# Side-chain variation in a minibinder against an IrrE N-terminal-like domain-containing protein

Target sequence: MTADDLLTYAQAHGLHIIECPLPGTLCGLYDDTTRTIYLHDRLNGRQRRCTLLHELIHAHYHDGPRTGPYGAREEQRTRRLTASTLISLPEYRLAEQIYDGDVYRMACELDVTVQVLRDYQALLVEQPAAMTAQRAYA

Starting binder sequence: MPKLILTEDKNGNVSVIFKLEGPYTGEEVLKALEEAKEYVLAKYPPEELFVALRFFEIMRRLWSEQAKKEAQ

In silico complex, binder last:
Amino acid sequence: MTADDLLTYAQAHGLHIIECPLPGTLCGLYDDTTRTIYLHDRLNGRQRRCTLLHELIHAHYHDGPRTGPYGAREEQRTRRLTASTLISLPEYRLAEQIYDGDVYRMACELDVTVQVLRDYQALLVEQPAAMTAQRAYA
Amino acid sequence: MPKLILTEDKNGNVSVIFKLEGPYTGEEVLKALEEAKEYVLAKYPPEELFVALRFFEIMRRLWSEQAKKEAQ
Repeated sequence: MTADDLLTYAQAHGLHIIECPLPGTLCGLYDDTTRTIYLHDRLNGRQRRCTLLHELIHAHYHDGPRTGPYGAREEQRTRRLTASTLISLPEYRLAEQIYDGDVYRMACELDVTVQVLRDYQALLVEQPAAMTAQRAYA
Repeated sequence: MPKLILTEDKNGNVSVIFKLEGPYTGEEVLKALEEAKEYVLAKYPPEELFVALRFFEIMRRLWSEQAKKEAQ
């Protein structure tokens, strides 16, 4: 799913997308009051793709501007869904074998940001041991 | 300097395209946002500015935090 596919999906669902300068390291945000996704105007292709999906997930759930436990839960859910939508287990395992666990090279191969890849790795750690294939030996 | 372009959607709402050319500080962005807000308020009735005013509110909040960090 390309960034252009995500833009088309957003428009079909009545969302506004505004590309504008954002401070610091903020790549995007979603405002449910106007159903608007704000994107940093200087994102690279991977950042744009990952950020668009992230904000679309907030839009799907009509997430509001929240702080504390509710806001953290919404953000955690969104990061998990972003990672699991963009990365499949077969793709992850192949990239891991090819690049010997080099997260930067793997993220480039999977066409995601390093943060999305690390979010995916966190999901794998939370799965039952049989699914993550942990070895008891050196 | 920041560059703002105003557009009008199908429903008559004014929206803002906000661009920055070159390096910028939080204070420079806040100044440009305030000038743009004053311009649209002088030119358009408030009922046409729902999206634009929300944009200015969000940007002012975000960039005020950034300018505060830069001053420390």

The target is an IrrE N-terminal-like domain-containing protein, or possibly one domain of it. Its site combines strand residues, including H16, I18, E19, C20, L29, D31 and Y38, with loops bearing P21 to G24, L26, T33, T34, D41 and R42.

The 72-residue binder meets this surface mainly through its second helix, between F50 and Q66. Binder F18, on the second strand, and L20, in a loop, also lie against target P21. All structures and outcomes here come from computational prediction, and none from measured affinity. Each trial applies one or more swaps to the reference, meaning the best design so far.

## 1. L4→F and F50→Q

Together, L4→F and F50→Q are predicted to stabilize the complex. Binder position 4, on the first strand, has no lasting contact with the target before or after. On the second helix, Q50 gives up the packing of F50 against target T34, and binder F55 loses target I18. These losses do not explain the gain, and neither swap can be credited alone. Both enter the reference.

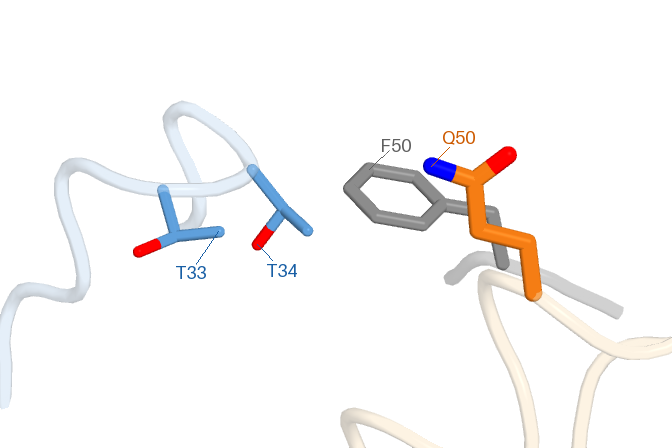
F50→Q beside target T33 and T34, with the old side chain gray, the new one orange and target residues blue. The close-ups each come from a single predicted structure, whose polar contacts are dashed; only those that persist from model to model count as bonds in the text.

## 2. F55→Y

The swap F55→Y is predicted to be harmful. In the reference, this helix residue rests on target Y38; tyrosine keeps that contact and also reaches target C20. The added hydroxyl may be costly to bury in a largely nonpolar patch, where it gains no hydrogen bond to the target.

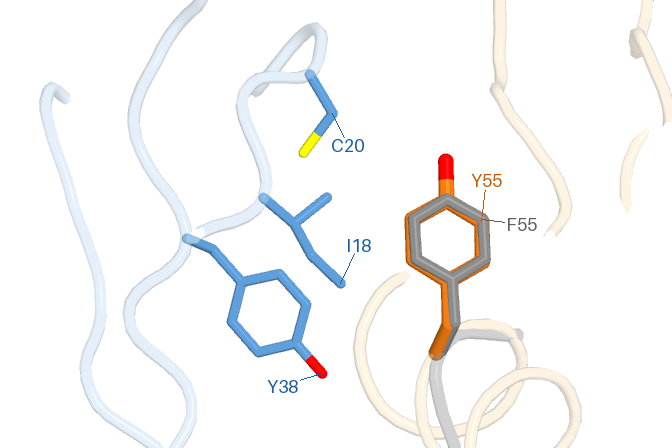
F55→Y with target I18, C20 and Y38.

## 3. R54→N

R54→N is predicted to be harmless but no improvement, so the reference stands. From the helix, arginine forms a salt bridge with target D31, hydrogen-bonds to T33 and lies against both T33 and T34. Asparagine instead hydrogen-bonds to target D31 and T34, suggesting that a short, neutral polar group can compensate for the lost charge pair.

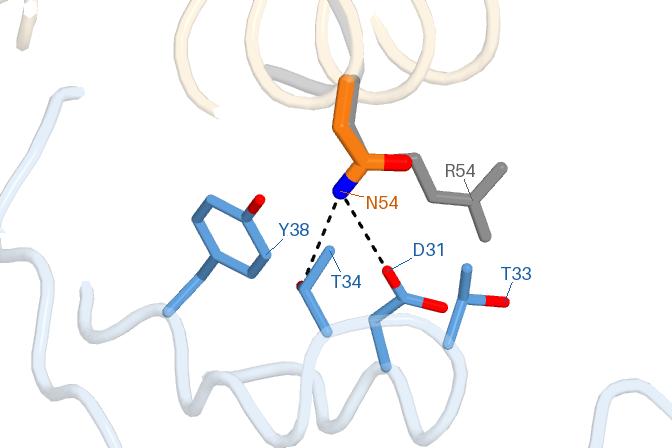
R54→N among target D31, T33, T34 and Y38.

## 4. F18→D and L62→A

Combining F18→D with L62→A is predicted to destabilize the complex severely. On the strand, D18 still touches target P21 and gains a salt bridge with R42, but also sits near the like charge of target D41. On the helix, A62 retains target P23 and loses L26. The binder shifts and picks up contacts elsewhere. Charge repulsion and reduced nonpolar surface could both contribute to the decline.

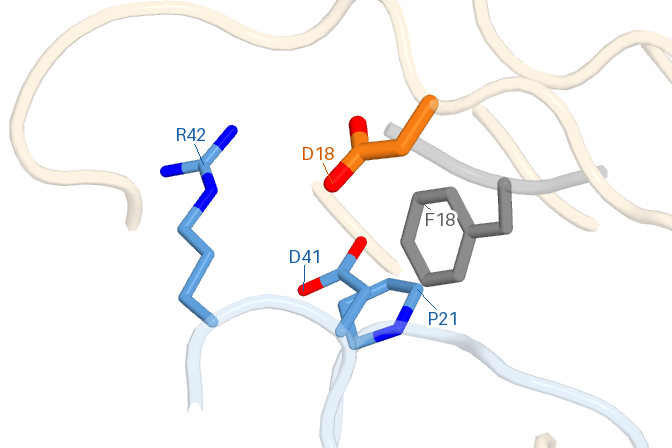
F18→D near target P21, D41 and R42, with the old binder superimposed on the new pose.

## 5. L20→R and R54→H

The pair L20→R and R54→H is predicted to be very harmful. In the binder loop, R20 stays on target P21 and pairs with D41, but comes against the positively charged target R42. On the helix, H54 exchanges the salt bridge to target D31 for a hydrogen bond and loses the bond to T33. Because asparagine is tolerated at 54, the missing salt bridge alone seems an insufficient explanation; repulsion at 20 or a poor histidine fit may matter.

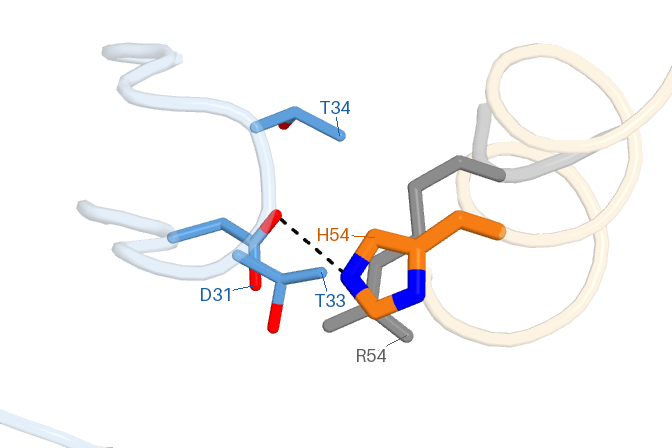
R54→H with target D31, T33 and T34.

## 6. S15→I and E48→R

S15→I and E48→R are jointly predicted to be helpful, and both are carried forward. Neither position 15 on the second strand nor 48 on the second helix holds a consistent target contact in either design. Elsewhere, binder F55 regains target I18, while binder R54 settles against target D31 and loses its hydrogen bond to T33. The benefit may be indirect, perhaps through isoleucine's preference for strands, although the swaps are not tested separately.

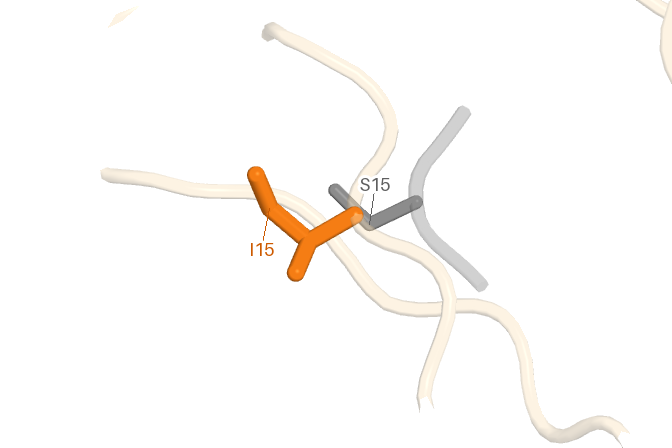
S15→I, with no target residue near enough to be drawn.

## 7. Q50→L

With Q50→L, predicted stability is essentially unchanged. Glutamine at this helix position only grazes target T34, and leucine finds no regular partner, so the extra nonpolar surface appears to have little to cover. The reference keeps Q50.

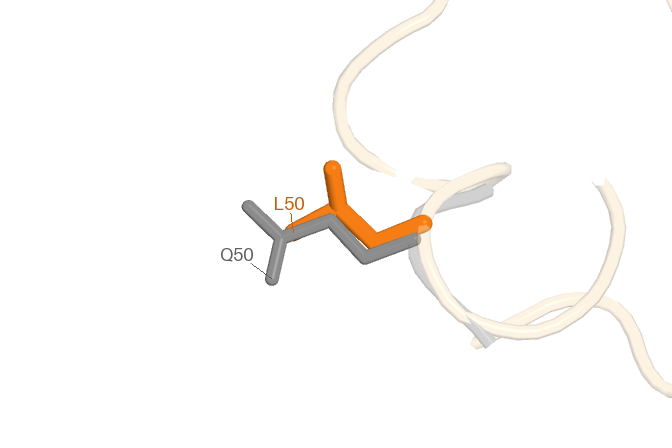
Q50→L, with no target residue within drawing distance.

## 8. D9→F

D9→F is predicted to destabilize the complex. Either side chain on the first strand lies against target H16, but in the variant binder F55 loses target I18. That loss may contribute, as may the removal of a carboxylate, which can accept a hydrogen bond from histidine.

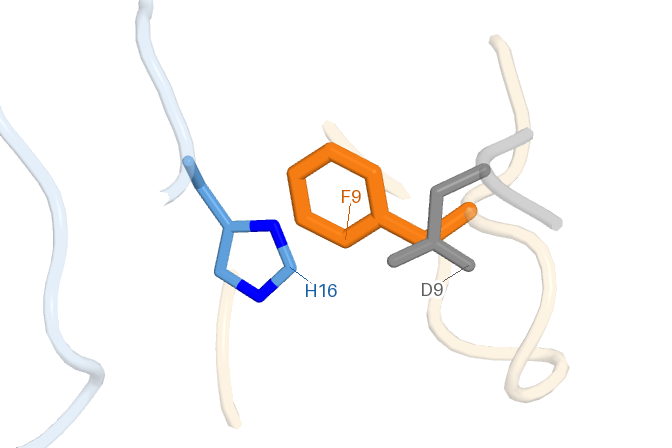
D9→F next to target H16.

## 9. F18→K and I58→M

Made together, F18→K and I58→M are predicted to be harmful. On the strand, K18 keeps target P21 but loses C20; on the helix, M58 keeps target Y38 but loses D31. Binder I15, Y24 and W63 gain contacts without rescuing the design. Both new side chains are more flexible and may fit less snugly, though their effects cannot be separated.

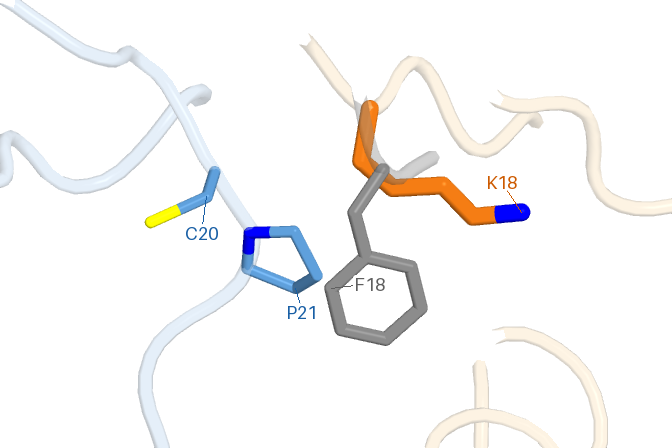
F18→K with target C20 and P21.

## 10. Q50→A and Q66→I

The swaps Q50→A and Q66→I are predicted to destabilize the complex. Both remove an amide from the second helix, yet position 50 still just brushes target T34 and position 66 still meets target P23. The contacts leave this result unexplained.

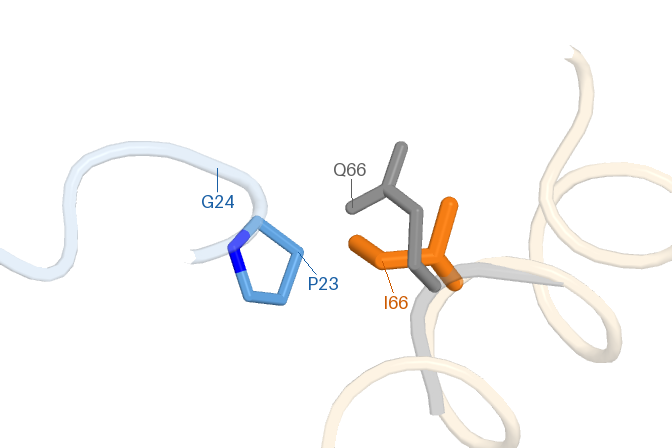
Q66→I beside target P23 and G24.

## 11. L62→F and Q66→R

A large destabilization is predicted for L62→F with Q66→R. On the helix, F62 keeps target P23 and L26 and extends to L29, while R66 remains on target P23. Binder M59, however, loses target Y38. The bulkier ring might disturb neighboring packing, but arginine could also be responsible.

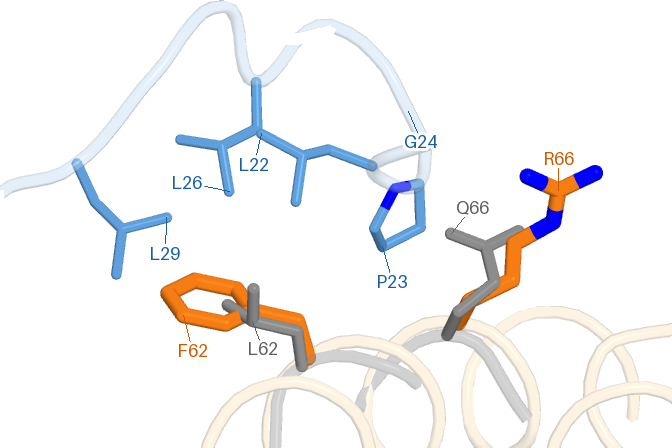
L62→F and Q66→R with target L22, P23, G24, L26 and L29.

## 12. F55→V and W63→E

F55→V combined with W63→E is predicted to be severely harmful, and the binder can no longer be placed reliably. In the reference helix, F55 covers target I18, C20 and Y38, while W63 covers target P21, L22 and P23. Exchanging these rings for a small side chain and a charged one probably removes much of the nonpolar interface.

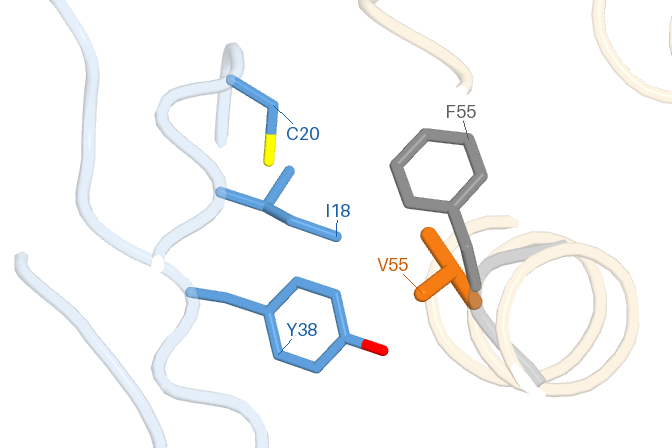
F55→V near target I18, C20 and Y38, with the variant superimposed on the earlier design's pose.

## 13. W63→Y

The swap W63→Y is predicted to be harmless, with no clear gain, and the reference retains tryptophan. Tyrosine gives up packing against target P21 and L22, but stays on P23 and hydrogen-bonds to the backbone of P21. An aromatic face suits a proline ring, and the new bond may offset the smaller surface.

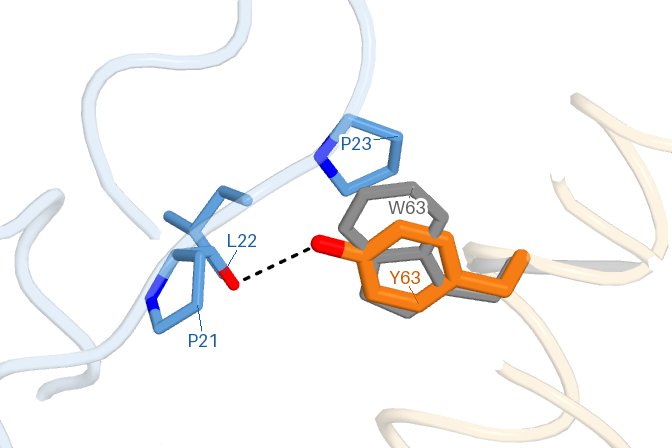
W63→Y against target P21, L22 and P23.

## 14. W63→S

W63→S is predicted to destabilize the complex greatly. The model yields no dependable binding arrangement, so new contacts cannot be assigned. Serine is presumably too small to cover target P21 to P23 as tryptophan does. Given the tolerance of tyrosine, this single swap points to a need for a large, probably aromatic side chain.

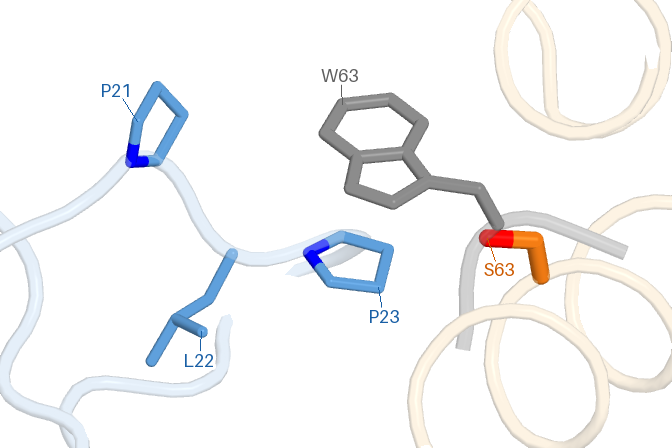
W63→S with target P21, L22 and P23.

## 15. V51→P and Q66→E

The combination of V51→P and Q66→E is predicted to be roughly neutral and is not retained. Binder P51 loses valine's contact with target H16, while E66 stays against target P23. Binder F18, R54 and M59 also lose packing against target C20, D31 and L22, respectively. The contacts do not explain this tolerance, notable given proline's tendency to disrupt helices.

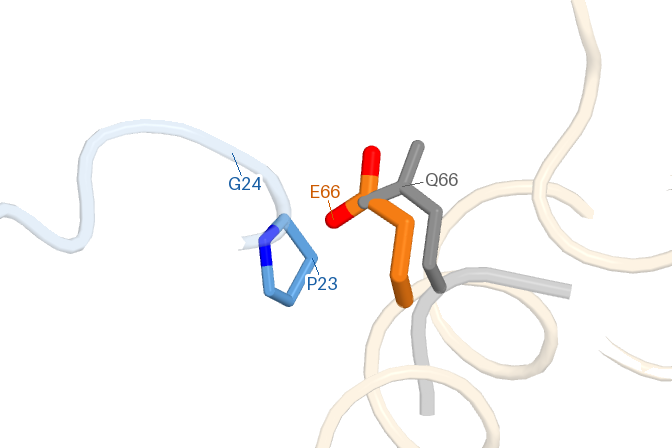
Q66→E beside target P23 and G24.

## 16. K19→T

K19→T is predicted neither to stabilize nor to destabilize the complex. Both residues make only glancing contact with target P21 from the second strand, so this side chain seems to contribute little in the current reference. Lysine stays.

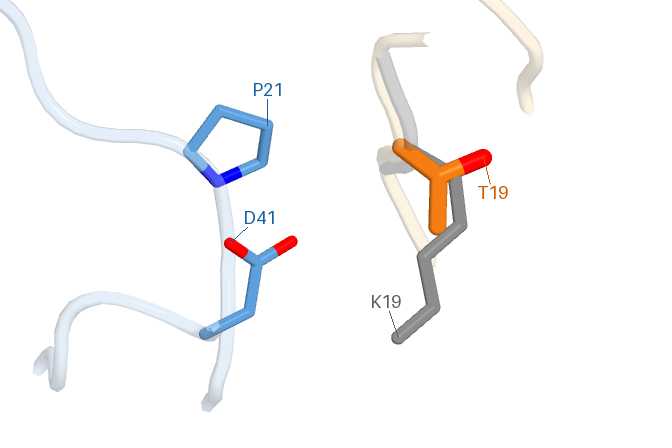
K19→T near target P21 and D41.

## 17. L20→K

A harmful effect is predicted for L20→K. Lysine preserves the loop's contact with target P21, and binder I15 and L62 gain target I18 and L29, so lost contacts are not an evident cause. A positive charge may suit this spot, near target P21 and R42, less well than leucine. That reading also fits the arginine variant in trial 5.

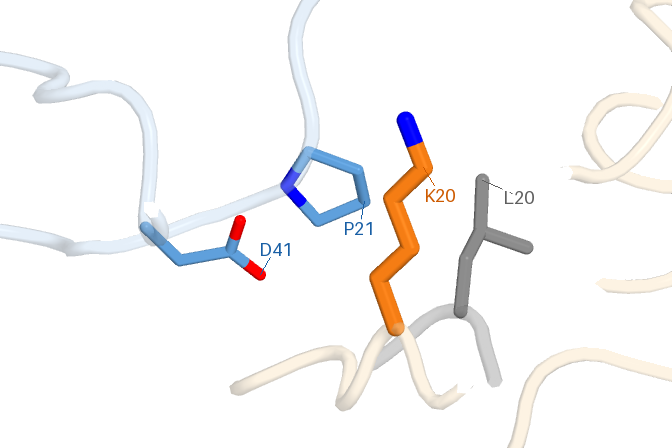
L20→K with target P21 and D41.

## 18. I17→S

I17→S is predicted to stabilize the complex and joins the reference. Isoleucine on the second strand has no persistent target contact, whereas serine hydrogen-bonds to the backbone of target E19. Binder I15 also gains target I18, and binder K19 forms a salt bridge with target D41. A small polar residue plausibly lets the binder strand settle closer to the target strand while satisfying an exposed backbone group.

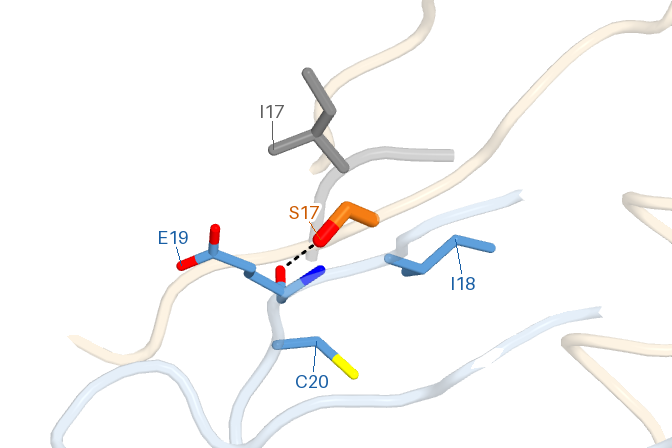
I17→S alongside target I18, E19 and C20.

## 19. L62→E

L62→E is predicted to be harmless, though it offers no advantage and is not kept. Glutamate maintains leucine's contacts with target P23 and L26 and adds L29. Its methylene groups may supply the packing at this helix position while the charge remains exposed to solvent.

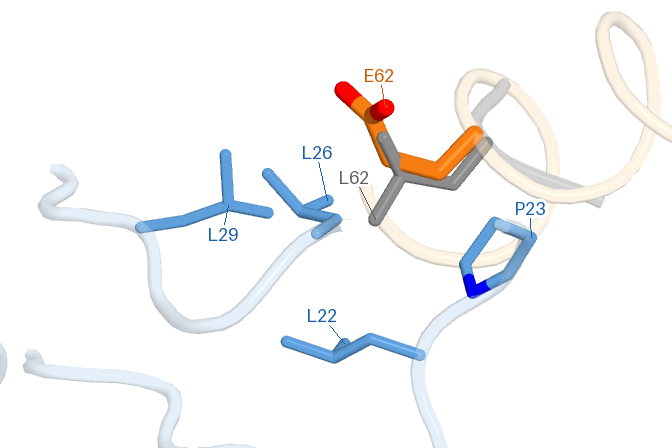
L62→E among target L22, P23, L26 and L29.

## The resulting design and the target's preferences

The best design overall comes from trial 18 and carries L4→F, S15→I, I17→S, E48→R and F50→Q. It is predicted to form a far more stable complex than the starting design, and its interface is modelled with confidence.

Final binder sequence: MPKFILTEDKNGNVIVSFKLEGPYTGEEVLKALEEAKEYVLAKYPPERLQVALRFFEIMRRLWSEQAKKEAQ

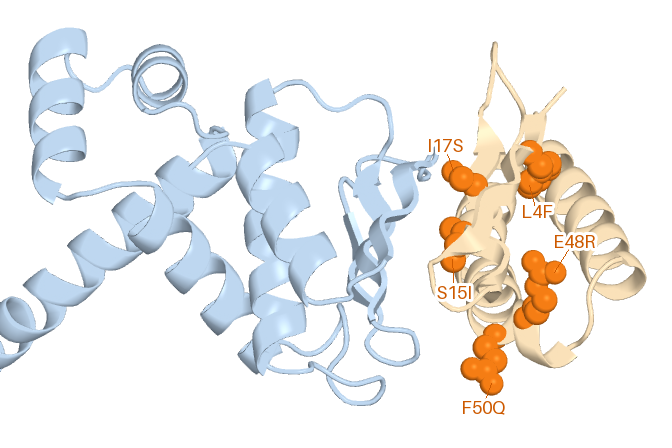
The whole final complex, with the target pale blue, the binder pale orange and side chains that differ from the start as orange spheres.

The predictions favor a nonpolar helix face, with binder F55, I58 and M59 around target Y38 and a large aromatic residue at 63, tryptophan or tyrosine, on the target loop from P21 to P23. Binder position 54 suits a polar partner for target D31, either arginine or asparagine. Position 62 accepts leucine or glutamate, both long enough to reach target L26.

Along the binder's second strand and adjoining loop, the predictions favor serine at 17 for the backbone of target E19, with nonpolar F18 and L20 on target P21. In the final model, binder I15 covers target I18, binder D9 hydrogen-bonds to target H16, and binder K19 pairs with target D41.

The single swaps argue against serine at binder position 63, tyrosine at 55, lysine at 20 and phenylalanine at 9. Charge at 18, and alanine or phenylalanine at 62, also warrant caution, although their predicted harm is seen only alongside another swap.